Designing a minibinder against a Nudix hydrolase domain-containing protein

The starting design is a helical minibinder of 72 residues, set against a Nudix hydrolase domain-containing protein from Candidatus Gottesmanbacteria. Nothing here is measured experimentally; all structures and binding effects are computed predictions.

Target sequence: MDKNFKYCPRCRTRIIQINRGKELSCEKCGFYYYRNAAPTVAAILVNSKREILLVKRKFPPYKNYWDLPGGFVDDNENLEKALVREVREELNIILDSYGYIGSATDSYPYKGIIYKTIVAVYTSTIEDKITLGDDVVDYCFFPKNNFPNPQFAFPGLAKVVEKYINQNISP

Starting design: GDFTPEERARLEEIFRYMYENHRDFLEEIYGSALAEAMWNALQNGTMTEDQFDPLEDLFGNGKTPQEFVDRI

Folding the sequences together gives this model.
């Protein structure tokens, strides 16, 4: 039973949790919600030296941890649109090619609640100059054999990156 | 981040409690390697304020470990 979901958001009647809390149902107004991991995207961007671009997070959760460029998928956009948008916003780079390599789930701790996320991870090569957006503090290119674990945000995402590195996948 | 000594002591107490009683949870948030590194840093008095960030997000506003555990 998840104590964060007590009342129907539509009519304020007490909500019913079904299927071990995976489903929220309101008997009064018919509100129904299937609780999914929130969709996110991330980019493994590689330069000509085969180094991976990491960004340093500006805000909680994981303030000042290393992360991949990326973020939440907005309403009415698909994963690829979100990827292109987030990379443009964070790095001022227009991605015109990319390939899907895998996914992971993570816990997203924020202001007393743990949200669940799923990240779709893509890779691409870049030669562009980096200009940081407002949401990141710093960036660095890391050789694949010098990846900054343990100060990397989101352990599930980190495992996808480790798998990418260990498989010697070319961008 | 500048934590007061009281805020830092509180976050250290929370980390210790969670590591001793709910280690799987900390490993979900930090991963095994970082959780262990933070435990060692706690023993040596070398934890950084950045390491507390996910805990501060979860346990801010005076929440206790017991209150948090009761929610999960």
């Amino acid at each position: 039973m998840d104590k964060n979901f007590k009342y129907c958001p539509r009519c304020r009647t007490r909500i019913i949790q079904i299927n071990r809390g995976k489903e929220l149902s309101c008997e009064k107004c018919g509100f129904y919600y299937y609780r999914n991991a929130a969709p996110t995207v991330a980019a493994i961007l590689v330069n000509s030296k085969r180094e991976i671009l990491l960004v340093k997070r500006k805000f909680p959760p994981y303030k000042n941890y290393w992360d991949l460029p990326g973020g939440f998928v907005d309403d009415n956009e698909n994963l690829e649109k979100a990827l292109v948008r987030e990379v443009r916003e964070e790095l001022n780079i227009i991605l015109d090619s990319y390939g899907y390599i895998g996914s992971a789930t993570d816990s997203y701790p924020y202001k007393g609640i743990i949200y669940k996320t799923i990240v779709a991870v893509y890779t691409s090569t870049i030669e562009d100059k980096i200009t940081l957006g407002d949401d990141v503090v710093d960036y660095c290119f890391f050789p694949k054999n010098n990846f900054p674990n343990p100060q990397f945000a989101f352990p599930g995402l980190a495992k996808v990156v480790e798998k990418y590195i260990n498989q010697n996948i070319s961008p | 981040g500048d934590f007061t000594p009281e805020e830092r002591a509180r976050l250290e107490e929370i980390f210790r409690y969670m590591y001793e009683n709910h280690r799987d949870f900390l490993e979900e948030i930090y991963g095994s390697a970082l959780a262990e590194a933070m435990w060692n840093a706690l023993q040596n008095g070398t934890m950084t304020e950045d390491q507390f960030d996910p805990l501060e997000d979860l346990f801010g506003n005076g929440k206790t470990p017991q209150e948090f555990v009761d929610r999960i």

On binder helix 2, Phe25 rests on target Ile114, Glu28 meets target Ser107 and Lys116, and Ile29 lies against target Tyr62 and Pro109. Helix 3 places Leu34 beside target Tyr65 and Pro150. Helix 4 spans two target stretches, Tyr62 to Asn64 and Pro109 to Ile114, while Asp70 of helix 5 reaches target Lys3.

Each trial makes one replacement in the binder and compares it with the parent sequence, meaning the best design so far.

1. Ile29 in helix 2 packs against target Tyr62 and Pro109 and makes a backbone hydrogen bond to Tyr62. How does p.Ile29Trp affect binding? Prediction: Unfavourably; binding suffers greatly. The variant has no reliable placement on the target, which suggests that the bulky indole does not fit the space isoleucine occupies.

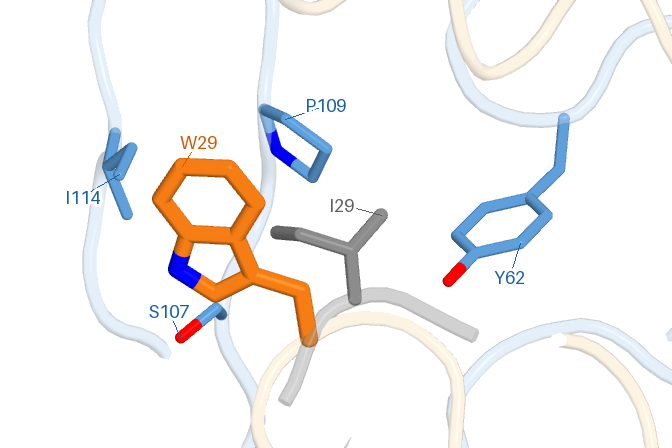
The p.Ile29Trp site, with the old side chain in gray, the new one in orange, and target Tyr62, Ser107, Pro109 and Ile114 in blue. Dashes in these pictures mark polar contacts in a single prediction; the description keeps to bonds found in a majority of the models.

2. Asp57 in helix 4 touches target Tyr110 and shares a main-chain hydrogen bond with target Gly112. Does p.Asp57Trp improve recognition of the target? Prediction: No, recognition worsens. No dependable binding arrangement emerges. A large ring may keep the helix from approaching the target backbone.

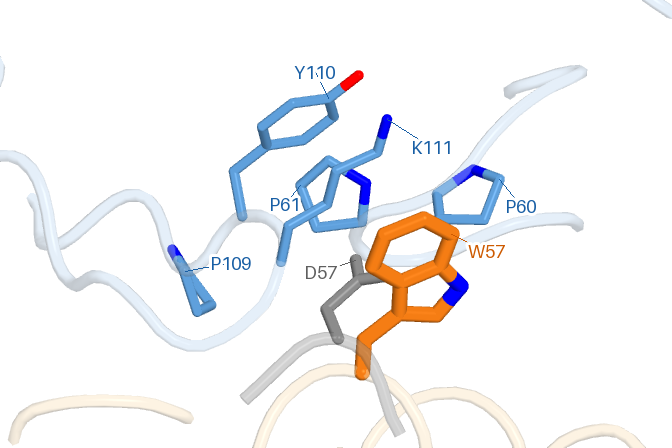
The p.Asp57Trp site with target Pro60, Pro61, Pro109, Tyr110 and Lys111.

3. At the same Asp57, beside target Tyr110 and Gly112, does p.Asp57Val give a tighter or a looser binder? Prediction: Neither; affinity roughly matches the parent sequence, which is kept. Valine contacts target Pro60, Pro61, Pro109 and Tyr110, and its backbone bonds to those of Lys111 and Gly112. Binder Ile29 and Tyr30 gain contacts, while Ile29 loses its packing with target Tyr62 and binder Glu28 leaves target Ser107. Gains and losses may cancel, and the negative charge seems dispensable in this design.

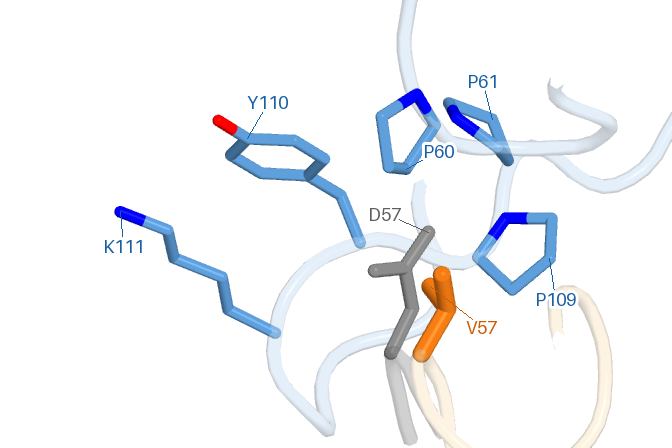
The p.Asp57Val site with target Pro60, Pro61, Pro109, Tyr110 and Lys111.

4. Phe25 in helix 2 rests on target Ile114. Will p.Phe25Leu let the binder engage the target more strongly? Prediction: No, far less strongly. The binder's position becomes uncertain. Leucine is also hydrophobic, but probably lacks the reach and broad face of the phenyl ring.

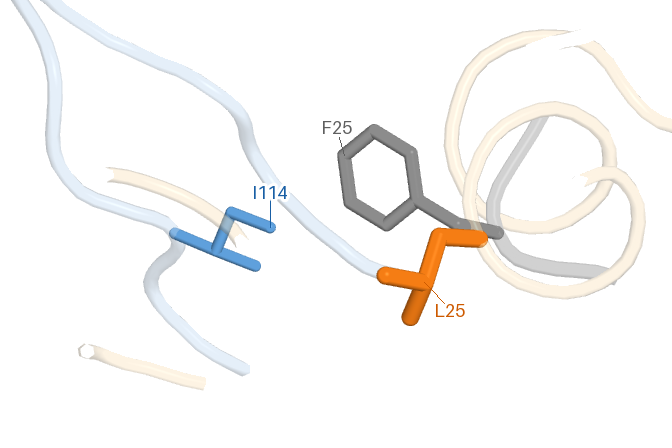
The p.Phe25Leu variant laid onto the parent pose, with target Ile114.

5. Asp57 still lies against target Tyr110, its backbone bonded to Gly112. What is the effect of p.Asp57Tyr on binding? Prediction: Strongly unfavourable. As with tryptophan, no convincing complex forms. Since valine is tolerated, crowding is a likelier cause than loss of charge, though size alone does not explain why tyrosine fares worse than tryptophan.

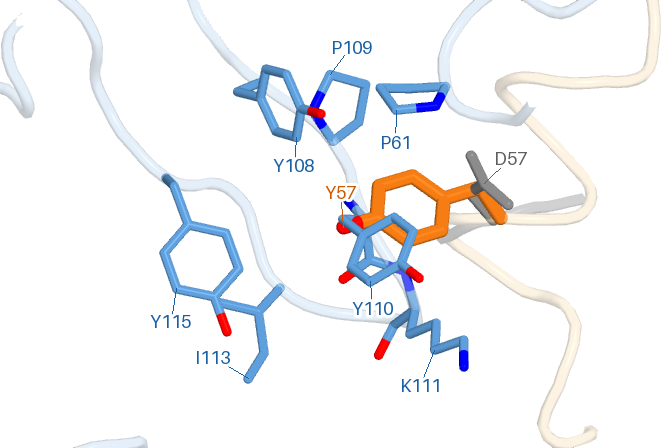
The p.Asp57Tyr variant laid onto the parent pose, with target residues including Pro61, Pro109, Tyr110 and Lys111.

6. Leu34 in helix 3 sits against target Tyr65 and Pro150. Does p.Leu34Ala confer improved recognition? Prediction: No, recognition worsens sharply. The variant cannot be placed with confidence. A lone methyl group probably leaves a gap where leucine meets the two rings.

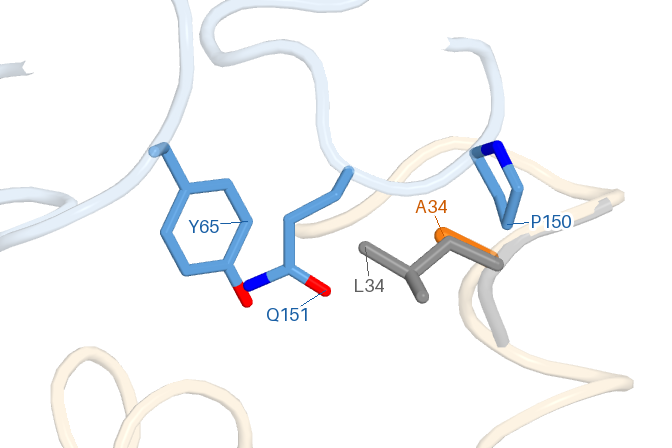
The p.Leu34Ala variant laid onto the parent pose, with target Tyr65, Pro150 and Gln151.

7. Ala33 in helix 3 only grazes target Pro150. Is the p.Ala33Pro variant a tighter or a looser binder? Prediction: Much tighter, and it becomes the parent sequence. Pro33 packs against Pro150. Binder Ile29 gains target Ile114, binder Tyr30 takes over its packing with target Tyr62, and binder Asp50 adds a backbone hydrogen bond to target Tyr65, while binder Glu28 leaves target Ser107. Proline offers more nonpolar surface and restricts the backbone, and either could help seat the neighbouring helices.

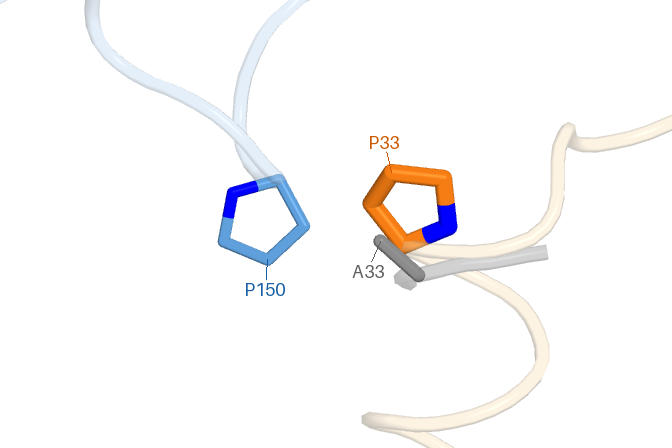
The p.Ala33Pro site with target Pro150.

8. Asp57 now touches target Pro61 and Pro109, hydrogen-bonds to the backbone of Tyr62, and makes main-chain bonds with Tyr110, Lys111 and Gly112. Will p.Asp57Lys let the binder engage more strongly? Prediction: No, far less strongly. No trustworthy pose remains. Long, positively charged lysine probably fits poorly in a niche that has accommodated only compact side chains.

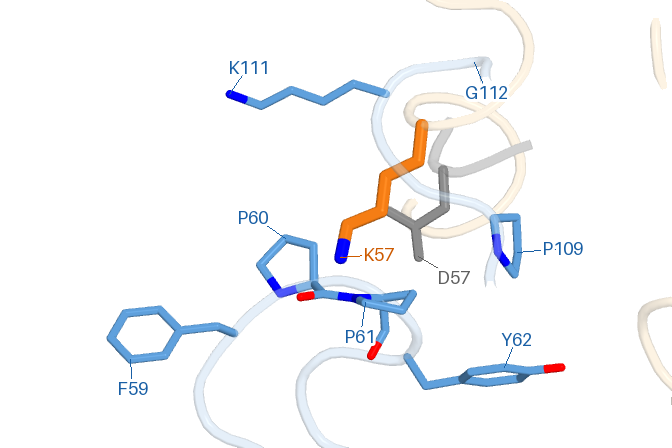
The p.Asp57Lys variant laid onto the parent pose, with target residues including Pro61, Tyr62, Pro109, Lys111 and Gly112.

9. With Pro33 in place, binder Phe25 still rests on target Ile114. How does p.Phe25Leu affect binding in this setting? Prediction: Binding suffers greatly. Leucine scarcely reaches Ile114. Despite some gains at target Tyr62 and Asn64, binder Ile29, Tyr30 and Pro33 lose their packing with target Ile114, Tyr62 and Pro150, respectively. The phenyl ring appears to support the wider interface as well as its own contact.

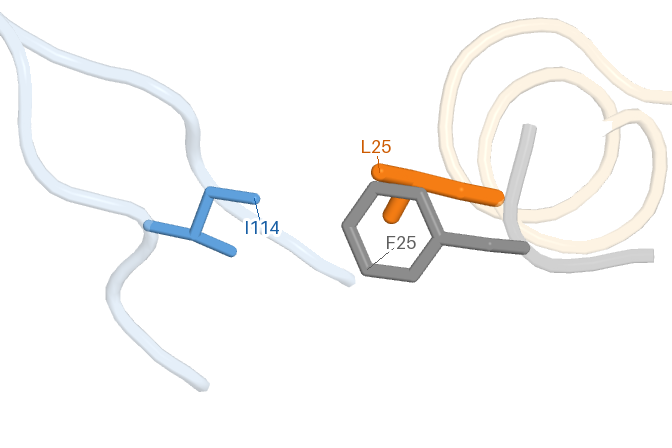
The p.Phe25Leu site with target Ile114.

10. Pro54 in helix 4 now lies against target Tyr65. Does p.Pro54Val improve recognition? Prediction: Yes, recognition improves, and the replacement joins Pro33 in the parent sequence. Valine contacts both target Tyr62 and Tyr65. Binder Leu34 trades target Pro150 for Tyr62, and binder Asp50 moves its hydrogen bonding from target Tyr65 to Asn64. The branched side chain plausibly fills the space by the two tyrosines better, and removing proline may also relax the helix.

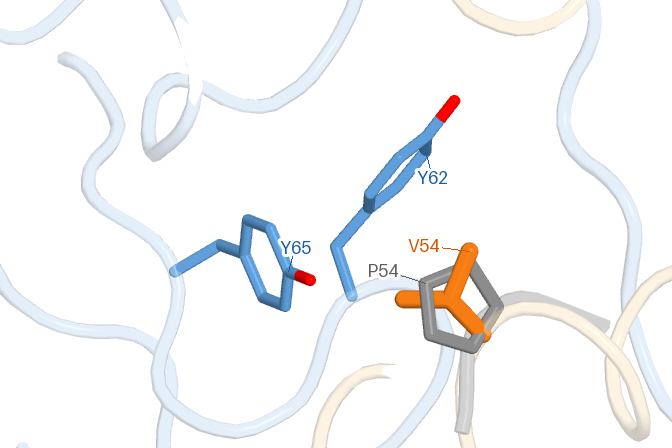
The p.Pro54Val site with target Tyr62 and Tyr65.

11. Tyr30 in helix 2 leans on target Tyr62. Relative to the parent sequence, does the p.Tyr30Leu variant bind more tightly or more loosely? Prediction: Much more loosely. Leucine still contacts Tyr62, so the contacts alone do not explain the loss. The shape of the aromatic ring, or its hydroxyl, may matter.

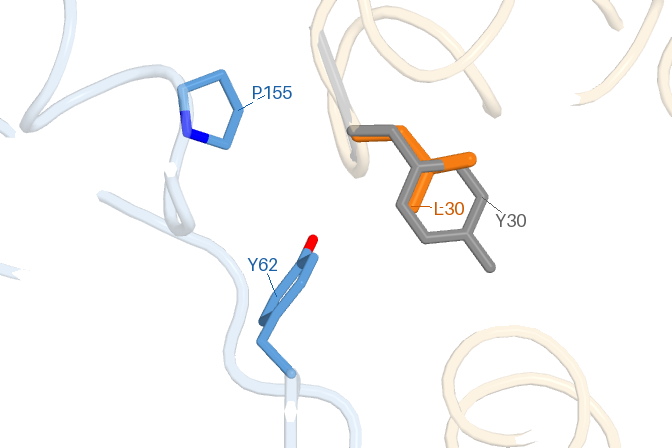
The p.Tyr30Leu site with target Tyr62 and Pro155.

12. Glu56 in helix 4 just brushes target Gly112. Will p.Glu56Tyr let the binder engage more strongly? Prediction: No, far less strongly. Tyrosine finds no consistent partner on the target, and the binder sits differently. Losing so slight a contact does not account for the drop; the change in charge or bulk may disfavour the earlier arrangement.

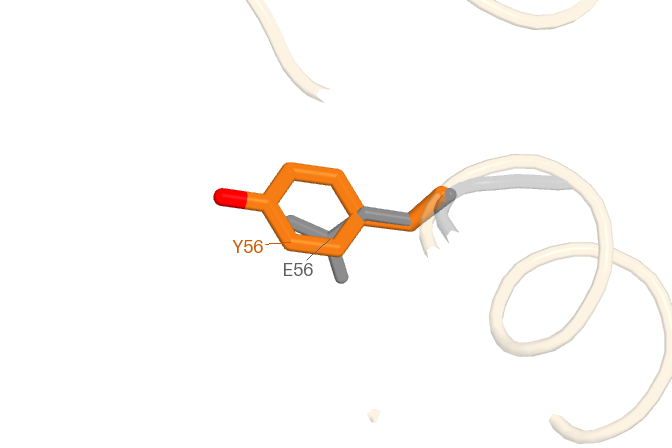
The p.Glu56Tyr site with the parent binder laid onto the variant's pose, and no target residue near enough to draw.

13. Arg71 in helix 5 makes only glancing contact with target Gly112. What does p.Arg71Asn do to binding? Prediction: Binding is essentially unaltered, and Arg71 stays. Asparagine hydrogen-bonds to target Lys3. Such a bond may bring little net benefit because both partners can bond with water instead.

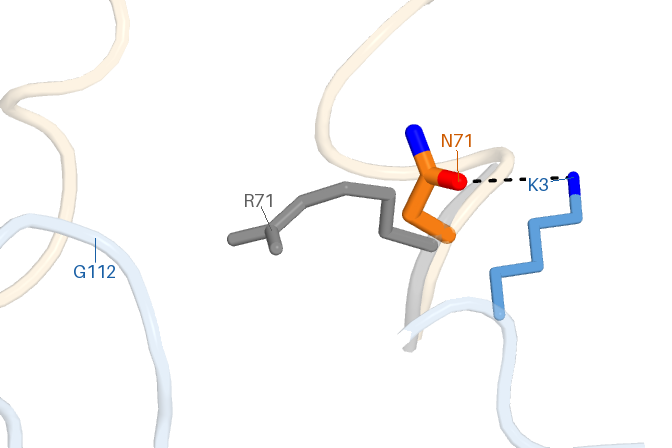
The p.Arg71Asn site with target Lys3 and Gly112.

14. Val54 in helix 4 touches target Tyr62 and Tyr65. Does p.Val54Leu confer improved recognition? Prediction: No; recognition is about the same, and valine is retained. Leucine keeps both tyrosine contacts and binder Leu34 regains target Pro150, but binder Asp57 loses its bond to the Tyr62 backbone and its contact with target Pro109. The extra bulk seems to trade one set of contacts for another.

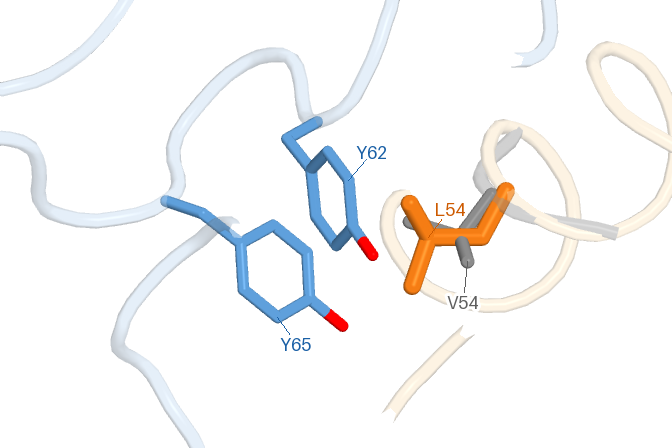
The p.Val54Leu site with target Tyr62 and Tyr65.

15. Binder Tyr30 remains against target Tyr62. Is the p.Tyr30Gln variant a tighter or a looser binder? Prediction: Much looser. It settles into no well-defined position. Glutamine can form hydrogen bonds, but apparently polarity cannot stand in for tyrosine's flat ring.

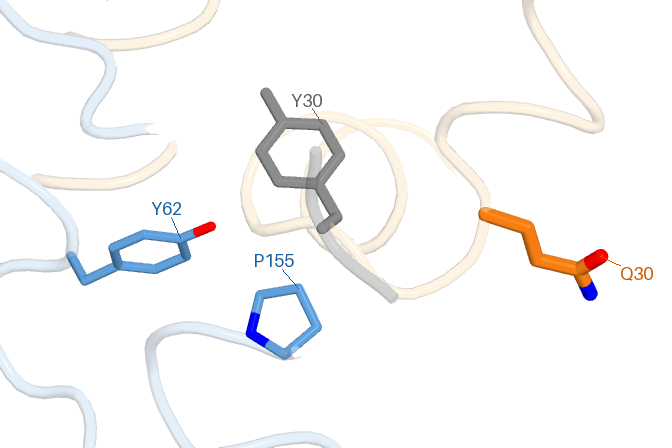
The p.Tyr30Gln variant laid onto the parent pose, with target Tyr62 and Pro155.

16. Glu28 in helix 2 now only skims target Lys116 and Pro155. Will p.Glu28Ser let the binder engage more strongly? Prediction: No, far less strongly. The binder adopts another pose, in which Ser28 touches target Lys63 and shares a main-chain hydrogen bond with it. Glutamate may help orient the binder through attraction to Lys116, or support the helix better than serine does.

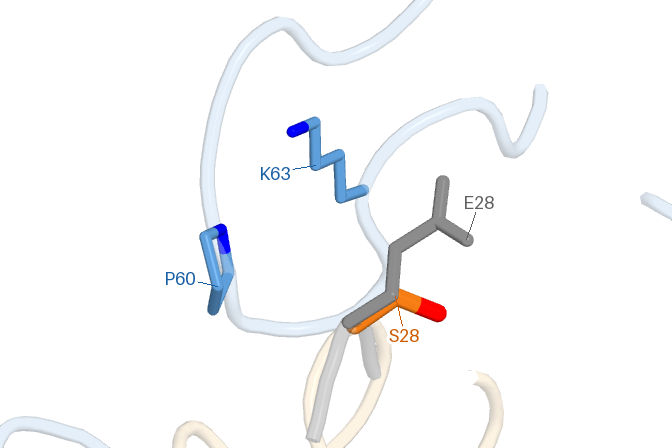
The p.Glu28Ser site with the parent binder laid onto the variant's pose, beside target Pro60 and Lys63.

17. The ring of binder Tyr30 lies on target Tyr62. How does trimming it away with p.Tyr30Ala affect binding? Prediction: Very unfavourably. Alanine hardly reaches target Tyr62 or Pro155. Binder Asp50, Asp57 and Leu58 lose packing with target Asn64, Pro109 and Ile114, respectively. A salt bridge from binder Glu28 to target Lys116 and an Asp50 contact with target Tyr65 do not compensate. Together with leucine and glutamine, this points to a need for the ring.

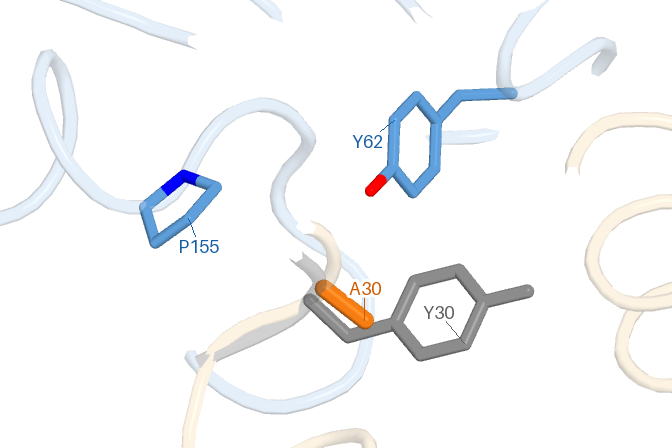
The p.Tyr30Ala site with target Tyr62 and Pro155.

18. Leu58 in helix 4 spans target Pro109 and Ile114. Does p.Leu58Ile improve recognition? Prediction: No, recognition worsens greatly. Isoleucine keeps Pro109 but loses Ile114. The two side chains are isomers, so the likely cause is shape: isoleucine branches closer to the backbone and presents a narrower tip.

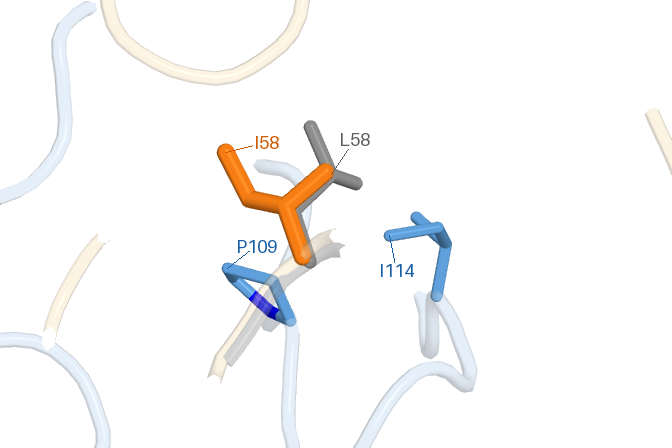
The p.Leu58Ile site with target Pro109 and Ile114.

The best design overall is p.Ala33Pro/p.Pro54Val, predicted to bind far better than the starting design, with a confidently modelled interface.

Final design: GDFTPEERARLEEIFRYMYENHRDFLEEIYGSPLAEAMWNALQNGTMTEDQFDVLEDLFGNGKTPQEFVDRI

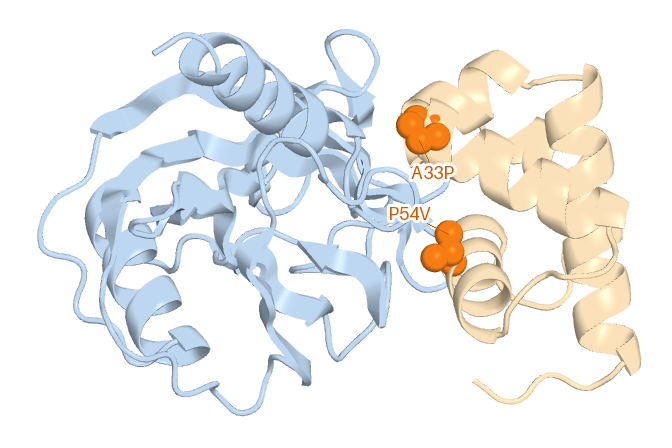
The whole final complex, with the target in pale blue, the binder in pale orange and the p.Ala33Pro/p.Pro54Val side chains as orange spheres.

For this target, the predictions favour a binder that covers two largely nonpolar patches. Target Tyr62 and Tyr65 are met by tyrosine at binder position 30, leucine at 34 and a branched aliphatic residue at 54, where valine and leucine do about equally well. The patch around target Pro109 and Ile114 is met by phenylalanine at 25, isoleucine at 29 and leucine at 58. Proline is favoured at 33, where it rests on target Asn149 in the final model.

Position 57 suits a compact residue that lets the binder backbone bond to the target loop from Tyr110 to Gly112. Aspartate serves, and valine matches it in the starting design. Binder Asp50 adds a hydrogen bond to target Asn64, though its importance is untested.

The predictions disfavour aromatic rings or lysine at 57, tryptophan at 29, smaller side chains at 25, 30 and 34, and altered branching at 58. They also favour keeping glutamate over serine at 28 and over tyrosine at 56, even though both glutamates make little direct contact with the target.